Mutating a nanobody against MlaC

Our target is the putative phospholipid-binding protein MlaC from Alphaproteobacteria.

Target sequence: MKFKSFFLFLILTCSFFLQKNTGYFLVHAINNPGQYIISTTEKAINALTDNSITQNEKEKRFGKLFDENFDVPSISRFVLGKYWKSATTNQKKVFFVTFRNYMVKTYSSRFSEYSGEKLSLVNYENEPNSKLFVVHTALNRPNDPPIKVDWRVGLKKDRYVILDIIIEGISLAVTQRSEFVSVIDHNDGNLDNLIKLLKEKS

Starting nanobody, numbered sequentially like the target: DVQLVESGGGVVQPGGSLRLSCVASGYGSIILGAGWYRQAPGKEREKVAHILGLSRITYADSAKGRFTISRDESKNTVYLQMNSLRPEDTAAYYCRAFLLFKARFYWGQGTLVTVSS

Predicted complex (target, then binder):
């Protein structure tokens, strides 16, 4: 084997080795919950503020980002509060789909009102002895003071997931639970009335 | 459906006080942030006070030291306490609220405040 043929063999093996290391670089790029939140929100802004897409395409893109980044099963369980235990397996499945679709429909259209707001990382904290984090961010607005936005983030297997968003001290998940529980309470504890209401709002 | 309803307007003498209330009601009416605006005859509507979240408050210069915005989460209500009222405070006062689960702003219908002898 001549010297040129040996060198070509080394190049081919290096290329294969570099291809194996691509996954390692990606893990390093997103290895903390702060970077995860900033990267994820930048993707959402870029994907959803495109003026050339239809509302149906916005719903599809938001739905994908929501499903990939939020722990929707855990959030859907949390927002049912005391009614989770008494819900049937079928009610849980129907509520999960209904809640997910309600969230997608409600929020996907709001990105048409995007006016150059930018999220900046302040810091993040690990809750002791847990895979739970709080990410502190500021939403910068062109003509107004920044809005404080905190994120509850979990590490689930090998990926970060969003569990809650806290806007100026108001938890979305806790507040949503209070509203849903109130609807169920006012309907004799009947979860099906909440499901019907959310379908009508979707 | 969602309603924002202002109340507490009326006629008061200079130096007097009024308390305005803005109640949000209906499904999905939880207030994330709210503000009071006013419009005097022949003038543009102007910001008076805002509250965002639990306690982040801003005032217009004309309101500082005389007006206090507050909220009662249990009643889903925002208040404007107006003290040391002046004739130039005469206006229609409007509540504007950002509703958390509607992801949009709503306006109330307004309440009239008249400051005159």
């Amino acid at each position: 084997m001549k010297f040129k043929s040996f060198f070509l063999f080394l190049i081919l093996t290096c290329s294969f080795f570099l291809q194996k290391n691509t996954g390692y670089f990606l893990v390093h790029a997103i290895n903390n919950p702060g970077q995860y939140i900033i990267s994820t929100t930048e993707k959402a802004i870029n994907a959803l503020t495109d003026n050339s897409i239809t509302q149906n395409e916005k719903e599809k893109r938001f739905g994908k980002l929501f499903d990939e980044n939020f722990d929707v099963p855990s959030i859907s369980r949390f927002v049912l509060g005391k009614y989770w235990k008494s819900a049937t397996t079928n009610q849980k499945k129907v509520f999960f789909v209904t809640f997910r679709n309600y969230m997608v429909k409600t929020y996907s259209s709001r990105f048409s009102e995007y006016s150059g707001e930018k999220l900046s990382l302040v810091n993040y904290e690990n809750e002791p002895n847990s895979k739970l984090f709080v990410v502190h961010t500021a939403l910068n607005r062109p003509n107004d003071p920044p809005i404080k936005v905190d994120w509850r983030v979990g590490l689930k297997k090998d990926r970060y997931v969003i569990l809650d968003i806290i806007i100026e001290g108001i938890s979305l998940a806790v507040t949503q639970r209070s509203e849903f529980v109130s609807v169920i309470d006012h309907n004799d504890g009947n979860l099906d009335n909440l499901i019907k209401l959310l379908k009508e709002k979707s | 459906d969602v309603q924002l309803v202002e109340s507490g307007g009326g006629v008061v003498q200079p130096g007097g006080s009024l308390r305005l209330s803005c109640v949000a009601s209906g499904y999905g009416s939880i207030i994330l942030g709210a503000g009071w605006y006013r419009q005097a005859p022949g003038k543009e509507r102007e910001k008076v006070a805002h509250i965002l979240g639990l306690s982040r408050i801003t005032y217009a210069d004309s309101a500082k030291g005389r007006f206090t915005i507050s909220r009662d989460e249990s009643k889903n209500t925002v208040y404007l306490q107006m003290n040391s009222l002046r004739p130039e405070d005469t206006a229609a006062y409007y509540c504007r609220a950002f509703l958390l689960f509607k992801a949009r702003f709503y306006w109330g219908q307004g309440t009239l405040v008249t400051v005159s002898s």

The structures and outcomes that follow are computed predictions, plausible but never checked by experiment.

1. We begin in the binder's CDR3, with Phe101 to His. The bottom line is improved predicted binding. Phenylalanine simply rests against the target's Thr175 and Gln176. Histidine keeps that packing, reaches Leu172, and hydrogen bonds to both polar residues, so a compact polar ring seems to suit this patch. This variant becomes the incumbent, our best design so far.

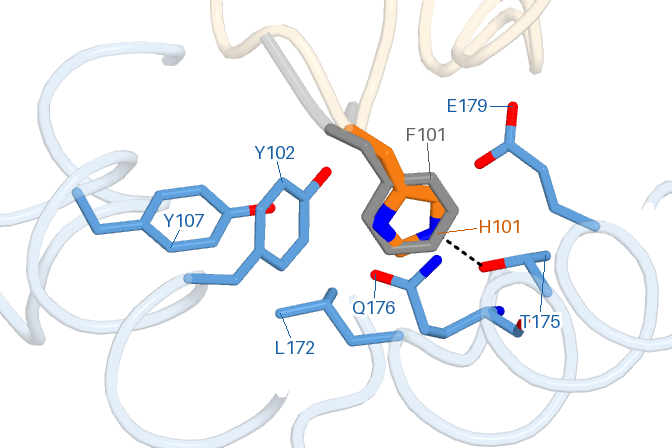
Phe101 to His near target Leu172, Thr175 and Gln176, with the old side chain gray, the new one orange and target residues blue. Here and below, any dashes link polar atoms that lie close in one sampled model; a bond that most other predictions lack is treated as absent in the text.

2. Next is Ser29 to Ile, in CDR1. For modelled binding, it is strongly unfavorable. Serine's backbone hydrogen bonds to the target's Glu179, whereas isoleucine only grazes Glu179 and Thr175. The binder also loses Gly28's bond to Glu179 and Tyr27's to target Tyr102, suggesting that the branched side chain displaces the loop. We keep serine.

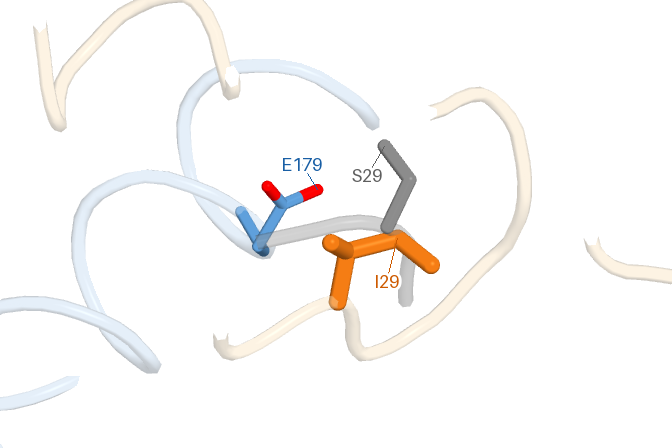
Ser29 to Ile beside target Glu179.

3. In CDR2, we try Leu52 to Glu. Following this mutation, the complex shows severely impaired predicted binding. Leucine lies against the target's Phe3, Ile147 and Glu168, while glutamate makes little contact. A carboxylate is probably unwelcome among hydrophobic side chains and next to another acid. Leucine stays.

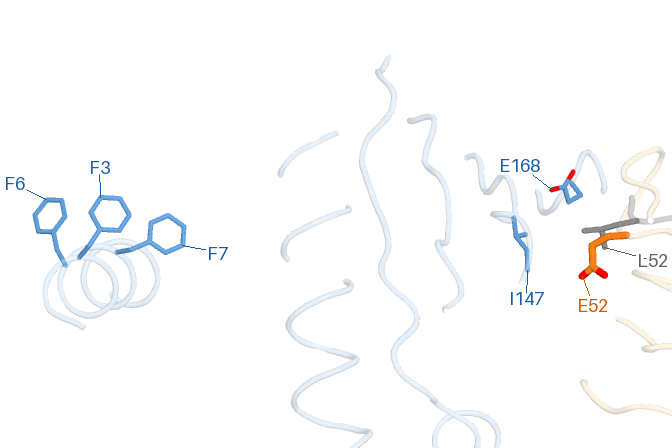
Leu52 to Glu near target Phe3, Ile147 and Glu168.

4. Back in CDR1, we take Gly28 to Asp. Per the model, this probably lowers affinity sharply. The backbone bond to target Glu179 survives, and aspartate bonds to target Tyr102, but the binder's Tyr27 loses its own bond there. Aspartate also brings negative charge close to Glu179. Crowding may be responsible, with repulsion adding to it, and we discard the variant.

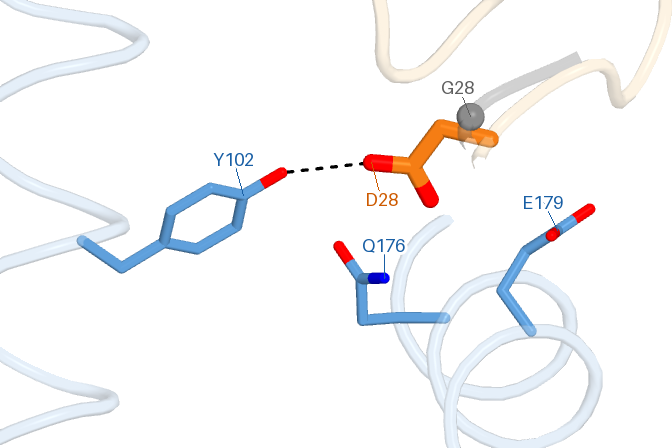
Gly28 to Asp near target Tyr102 and Glu179.

5. Now consider Leu100 to Ile, in CDR3. Adding this to the binder should make binding tighter, the model predicts. Leucine touches the target's Leu172 and Thr175. Isoleucine keeps Leu172, gives up Thr175, and makes a backbone hydrogen bond to Tyr107. That bond is missing from the final model, so the reason for the gain is uncertain. This is our new incumbent, carrying His101 and Ile100.

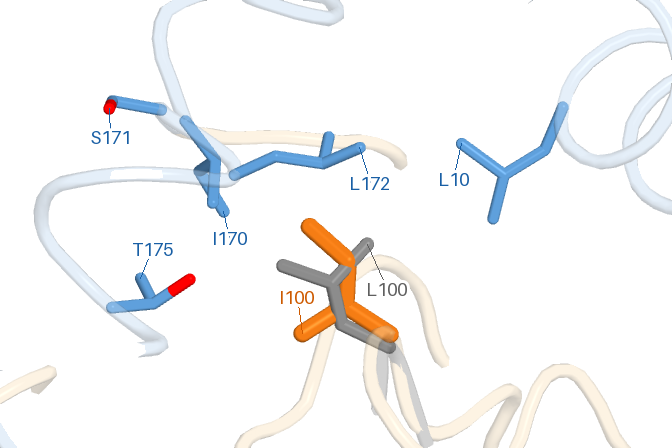
Ile100 replacing Leu near target Leu172 and Thr175.

6. We turn to Gly53 to Tyr, in CDR2. The bottom line is far poorer predicted binding. Glycine just brushes the target's Ile167, Glu168 and Ile170, and tyrosine packs against Phe6, Glu168 and Ile170. But its binder neighbors pay: Leu52 loses Ile147, and Leu54 loses both Gly169 and its backbone bond to Glu168. A side chain here seems to push the loop out of place, so glycine remains.

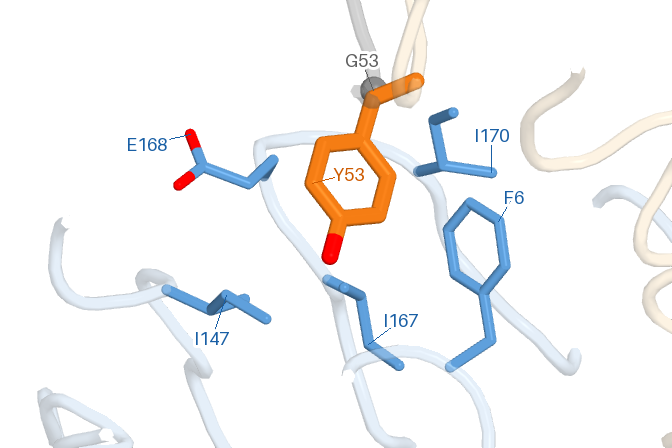
Gly53 to Tyr near target Phe6, Glu168 and Ile170.

7. One residue along is Leu54 to His. The prediction for this one is favorable. Leucine touches the target's Gly169 and Ile170 and shares a backbone bond with Glu168. Histidine retains only the Gly169 packing, but hydrogen bonds to that residue's backbone. A polar ring may be the better partner for this target loop. His54 joins the incumbent.

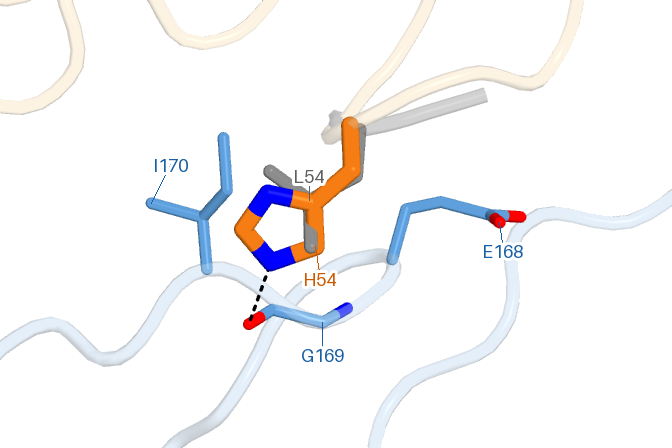
Leu54 to His beside target Glu168, Gly169 and Ile170.

8. In CDR3, we reverse a charge with Arg104 to Asp. Afterward, the complex shows essentially unchanged predicted binding. Arginine sits against the target's Arg110, positive beside positive, and aspartate keeps the contact while forming a salt bridge. Perhaps water screens these charges enough that neither pairing matters much. The incumbent stands.

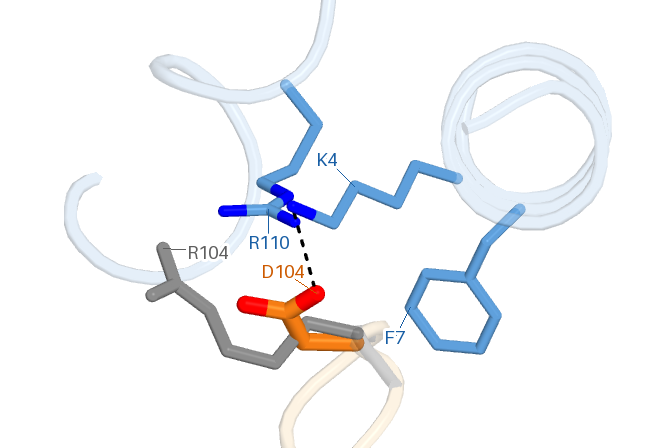
Arg104 to Asp beside target Arg110.

9. Next comes Tyr27 to Trp, in CDR1. Per the model, this probably does not alter affinity appreciably. Tyrosine hydrogen bonds to the target's Tyr102 and lies on Val183, Leu197 and Lys201. Tryptophan preserves all that and extends its packing to Tyr102, Glu179, Phe180 and Leu198. Tyrosine apparently supplies what this site needs already, and we keep it.

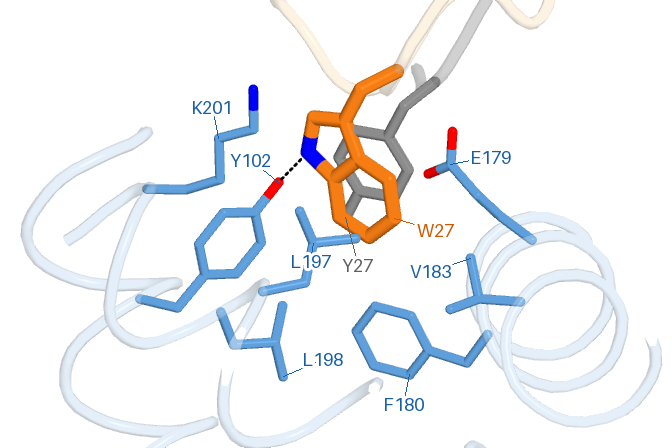
Tyr27 to Trp among target Tyr102, Phe180, Val183, Leu197 and Lys201.

10. We revisit CDR1 with Gly28 to Arg. Adding it is expected to make binding much weaker. Arginine keeps the backbone bond to target Glu179, forms a salt bridge with it, and bonds to Gln176. Meanwhile, the binder's Tyr27 loses its bond to Tyr102, and His101 loses its side-chain bond to Gln176. Since both charges fare badly, size looks like the common problem. Glycine stays.

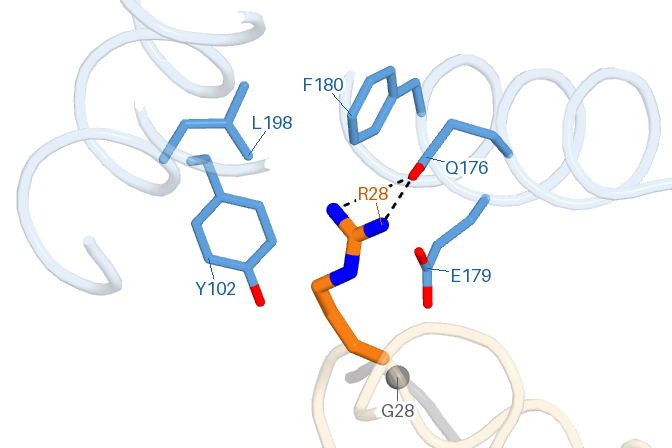
Gly28 to Arg near target Tyr102, Gln176 and Glu179.

11. Still in CDR1, we try Leu32 to Phe. The bottom line is much poorer modelled binding. Leucine nestles against the target's Ile167 and Ile170, and phenylalanine adds Phe7 and Glu168. Elsewhere, binder His54 gains a backbone bond to Glu168, while binder Arg56 approaches the like-charged target Arg141. The ring may shift the fit, though these contacts do not clearly explain so large a loss. We retain leucine.

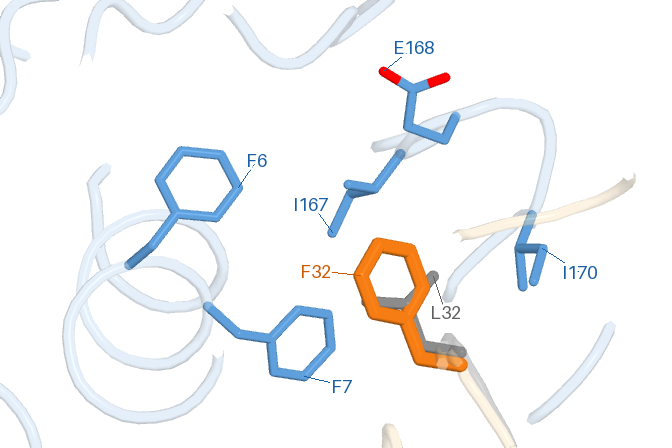
Leu32 to Phe near target Phe7, Ile167 and Ile170.

12. Now we take Tyr27 to Asn. For predicted binding, this is very unfavorable. Asparagine loses tyrosine's bond to target Tyr102 and its contact with Lys201, and scarcely reaches Val183 and Leu197. A new backbone bond from binder His101 to Tyr102 does not compensate. Taken with tryptophan, this suggests the site needs a large ring, so tyrosine remains.

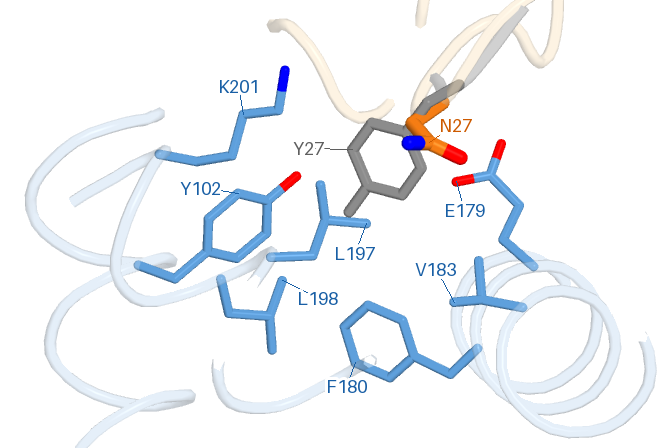
Tyr27 to Asn near target Tyr102, Val183 and Leu197.

13. In CDR3, the next mutation is Arg104 to Tyr. Following it, the complex shows about the same computed binding. Tyrosine touches target Arg110 without arginine's charge conflict, and binder Lys102 gains a backbone bond to Arg110. Positive, negative and aromatic side chains all perform alike, so this position appears permissive. We leave arginine in place.

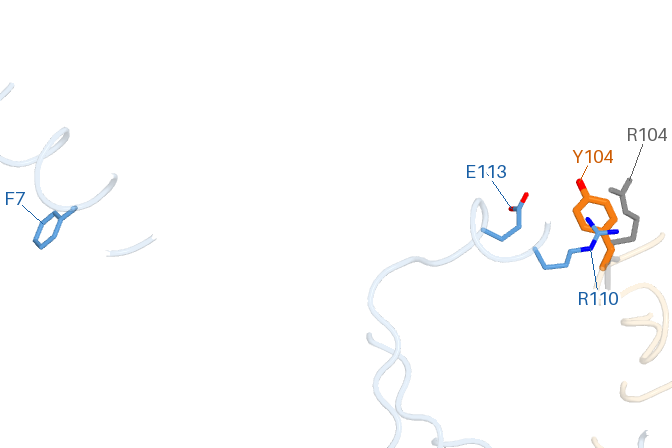
Arg104 to Tyr beside target Arg110.

14. Returning to CDR2, we try Gly53 to Ala. Per the model, this probably lowers affinity a great deal. The methyl group presses on the target's Glu168 and Ile170, which glycine only skims, and binder His54 loses its bond to the Gly169 backbone. As with tyrosine, a neighbor suffers. The loop may need glycine's lack of bulk or its backbone freedom, and we keep it.

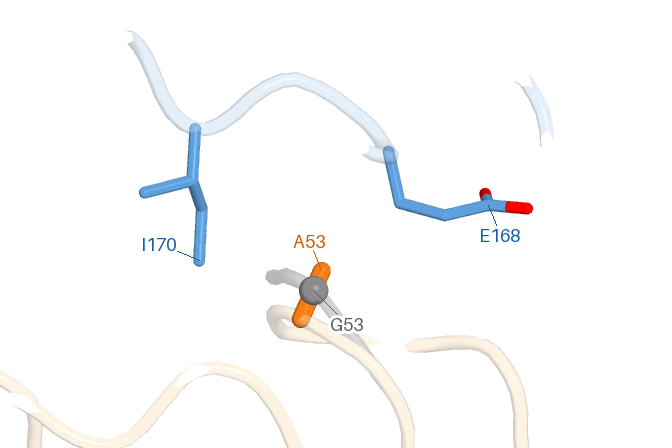
Gly53 to Ala beside target Glu168 and Ile170.

15. In CDR1, consider Ile30 to Pro. Adding this should make binding weaker, by the model's estimate. Isoleucine spans the target's Thr175 and Glu179, but proline touches only Glu179, and binder Arg56 stops packing against target Glu168. Shorter reach and a constrained backbone could both contribute. The incumbent holds.

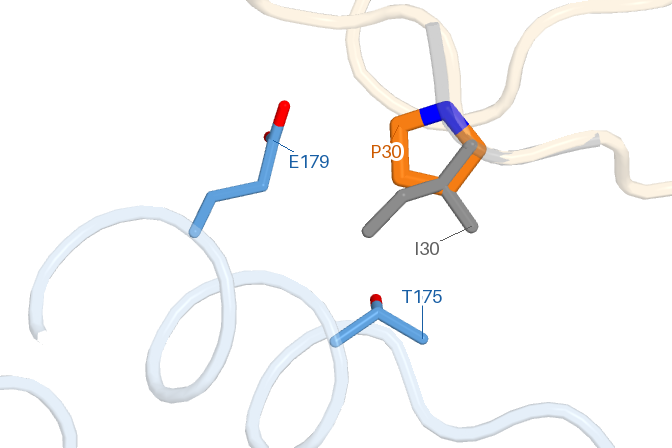
Ile30 to Pro near target Thr175 and Glu179.

16. In CDR3, we take His101 to Tyr. The bottom line is far poorer predicted binding. In the incumbent, histidine hydrogen bonds to the side chains of target Tyr107, Thr175 and Gln176. Of these, tyrosine keeps only Thr175. It bonds to the Leu172 and Gln176 backbones, but loses packing on Leu172 and Thr175. Histidine outperforms both larger rings, probably by combining compactness with well-placed polar atoms, and it stays.

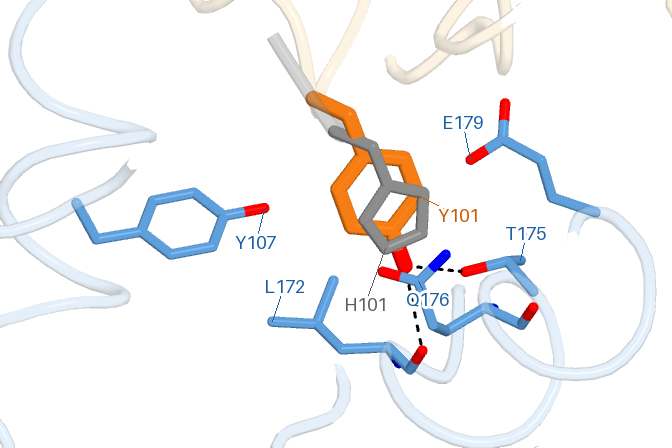
His101 to Tyr among target Tyr107, Leu172, Thr175 and Gln176.

17. In CDR1, we try Gly28 to Ala. The model predicts no appreciable effect on binding. Alanine keeps glycine's backbone bond to target Glu179, and neighboring contacts are undisturbed. There seems to be room for a methyl group, though not for aspartate or arginine. With nothing gained, we keep glycine.

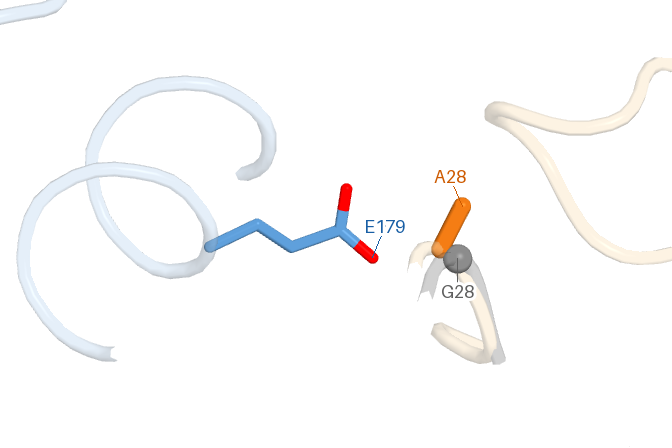
Gly28 to Ala beside target Glu179.

The best design overall is variant 7, combining Phe101 to His, Leu100 to Ile and Leu54 to His. It is predicted to bind far better than the starting nanobody, with a confidently modelled interface.

Final sequence: DVQLVESGGGVVQPGGSLRLSCVASGYGSIILGAGWYRQAPGKEREKVAHILGHSRITYADSAKGRFTISRDESKNTVYLQMNSLRPEDTAAYYCRAFLIHKARFYWGQGTLVTVSS

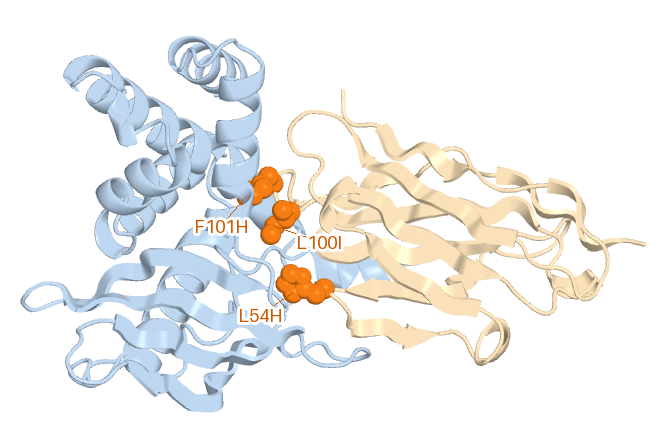
The final complex, with the target pale blue, the binder pale orange and the mutated side chains as orange spheres.

So what does MlaC want from a binder? Along the target helix from Leu172 to Val183, the predictions favor histidine at binder position 101 for hydrogen bonding, with isoleucine at 100 and 30 for packing. They favor a large aromatic at 27, a tiny residue at 28 and serine at 29, which preserves the backbone bonds to target Glu179.

Around the target's Ile167 to Ile170, they favor leucine at binder positions 32 and 52, glycine at 53 and histidine at 54. Binder Arg56 forms a salt bridge with Glu168, and Phe98 and Phe105 lie against the target's N-terminal helix, although these positions remain untested. Binder position 104 tolerates varied chemistry.

The predictions argue against an acid at 52, proline at 30, a small polar residue at 27, and extra bulk at 29, 32, 53 or 101, or beyond alanine at 28. On this surface, they favor side chains that fit while leaving their neighbors' hydrogen bonds intact.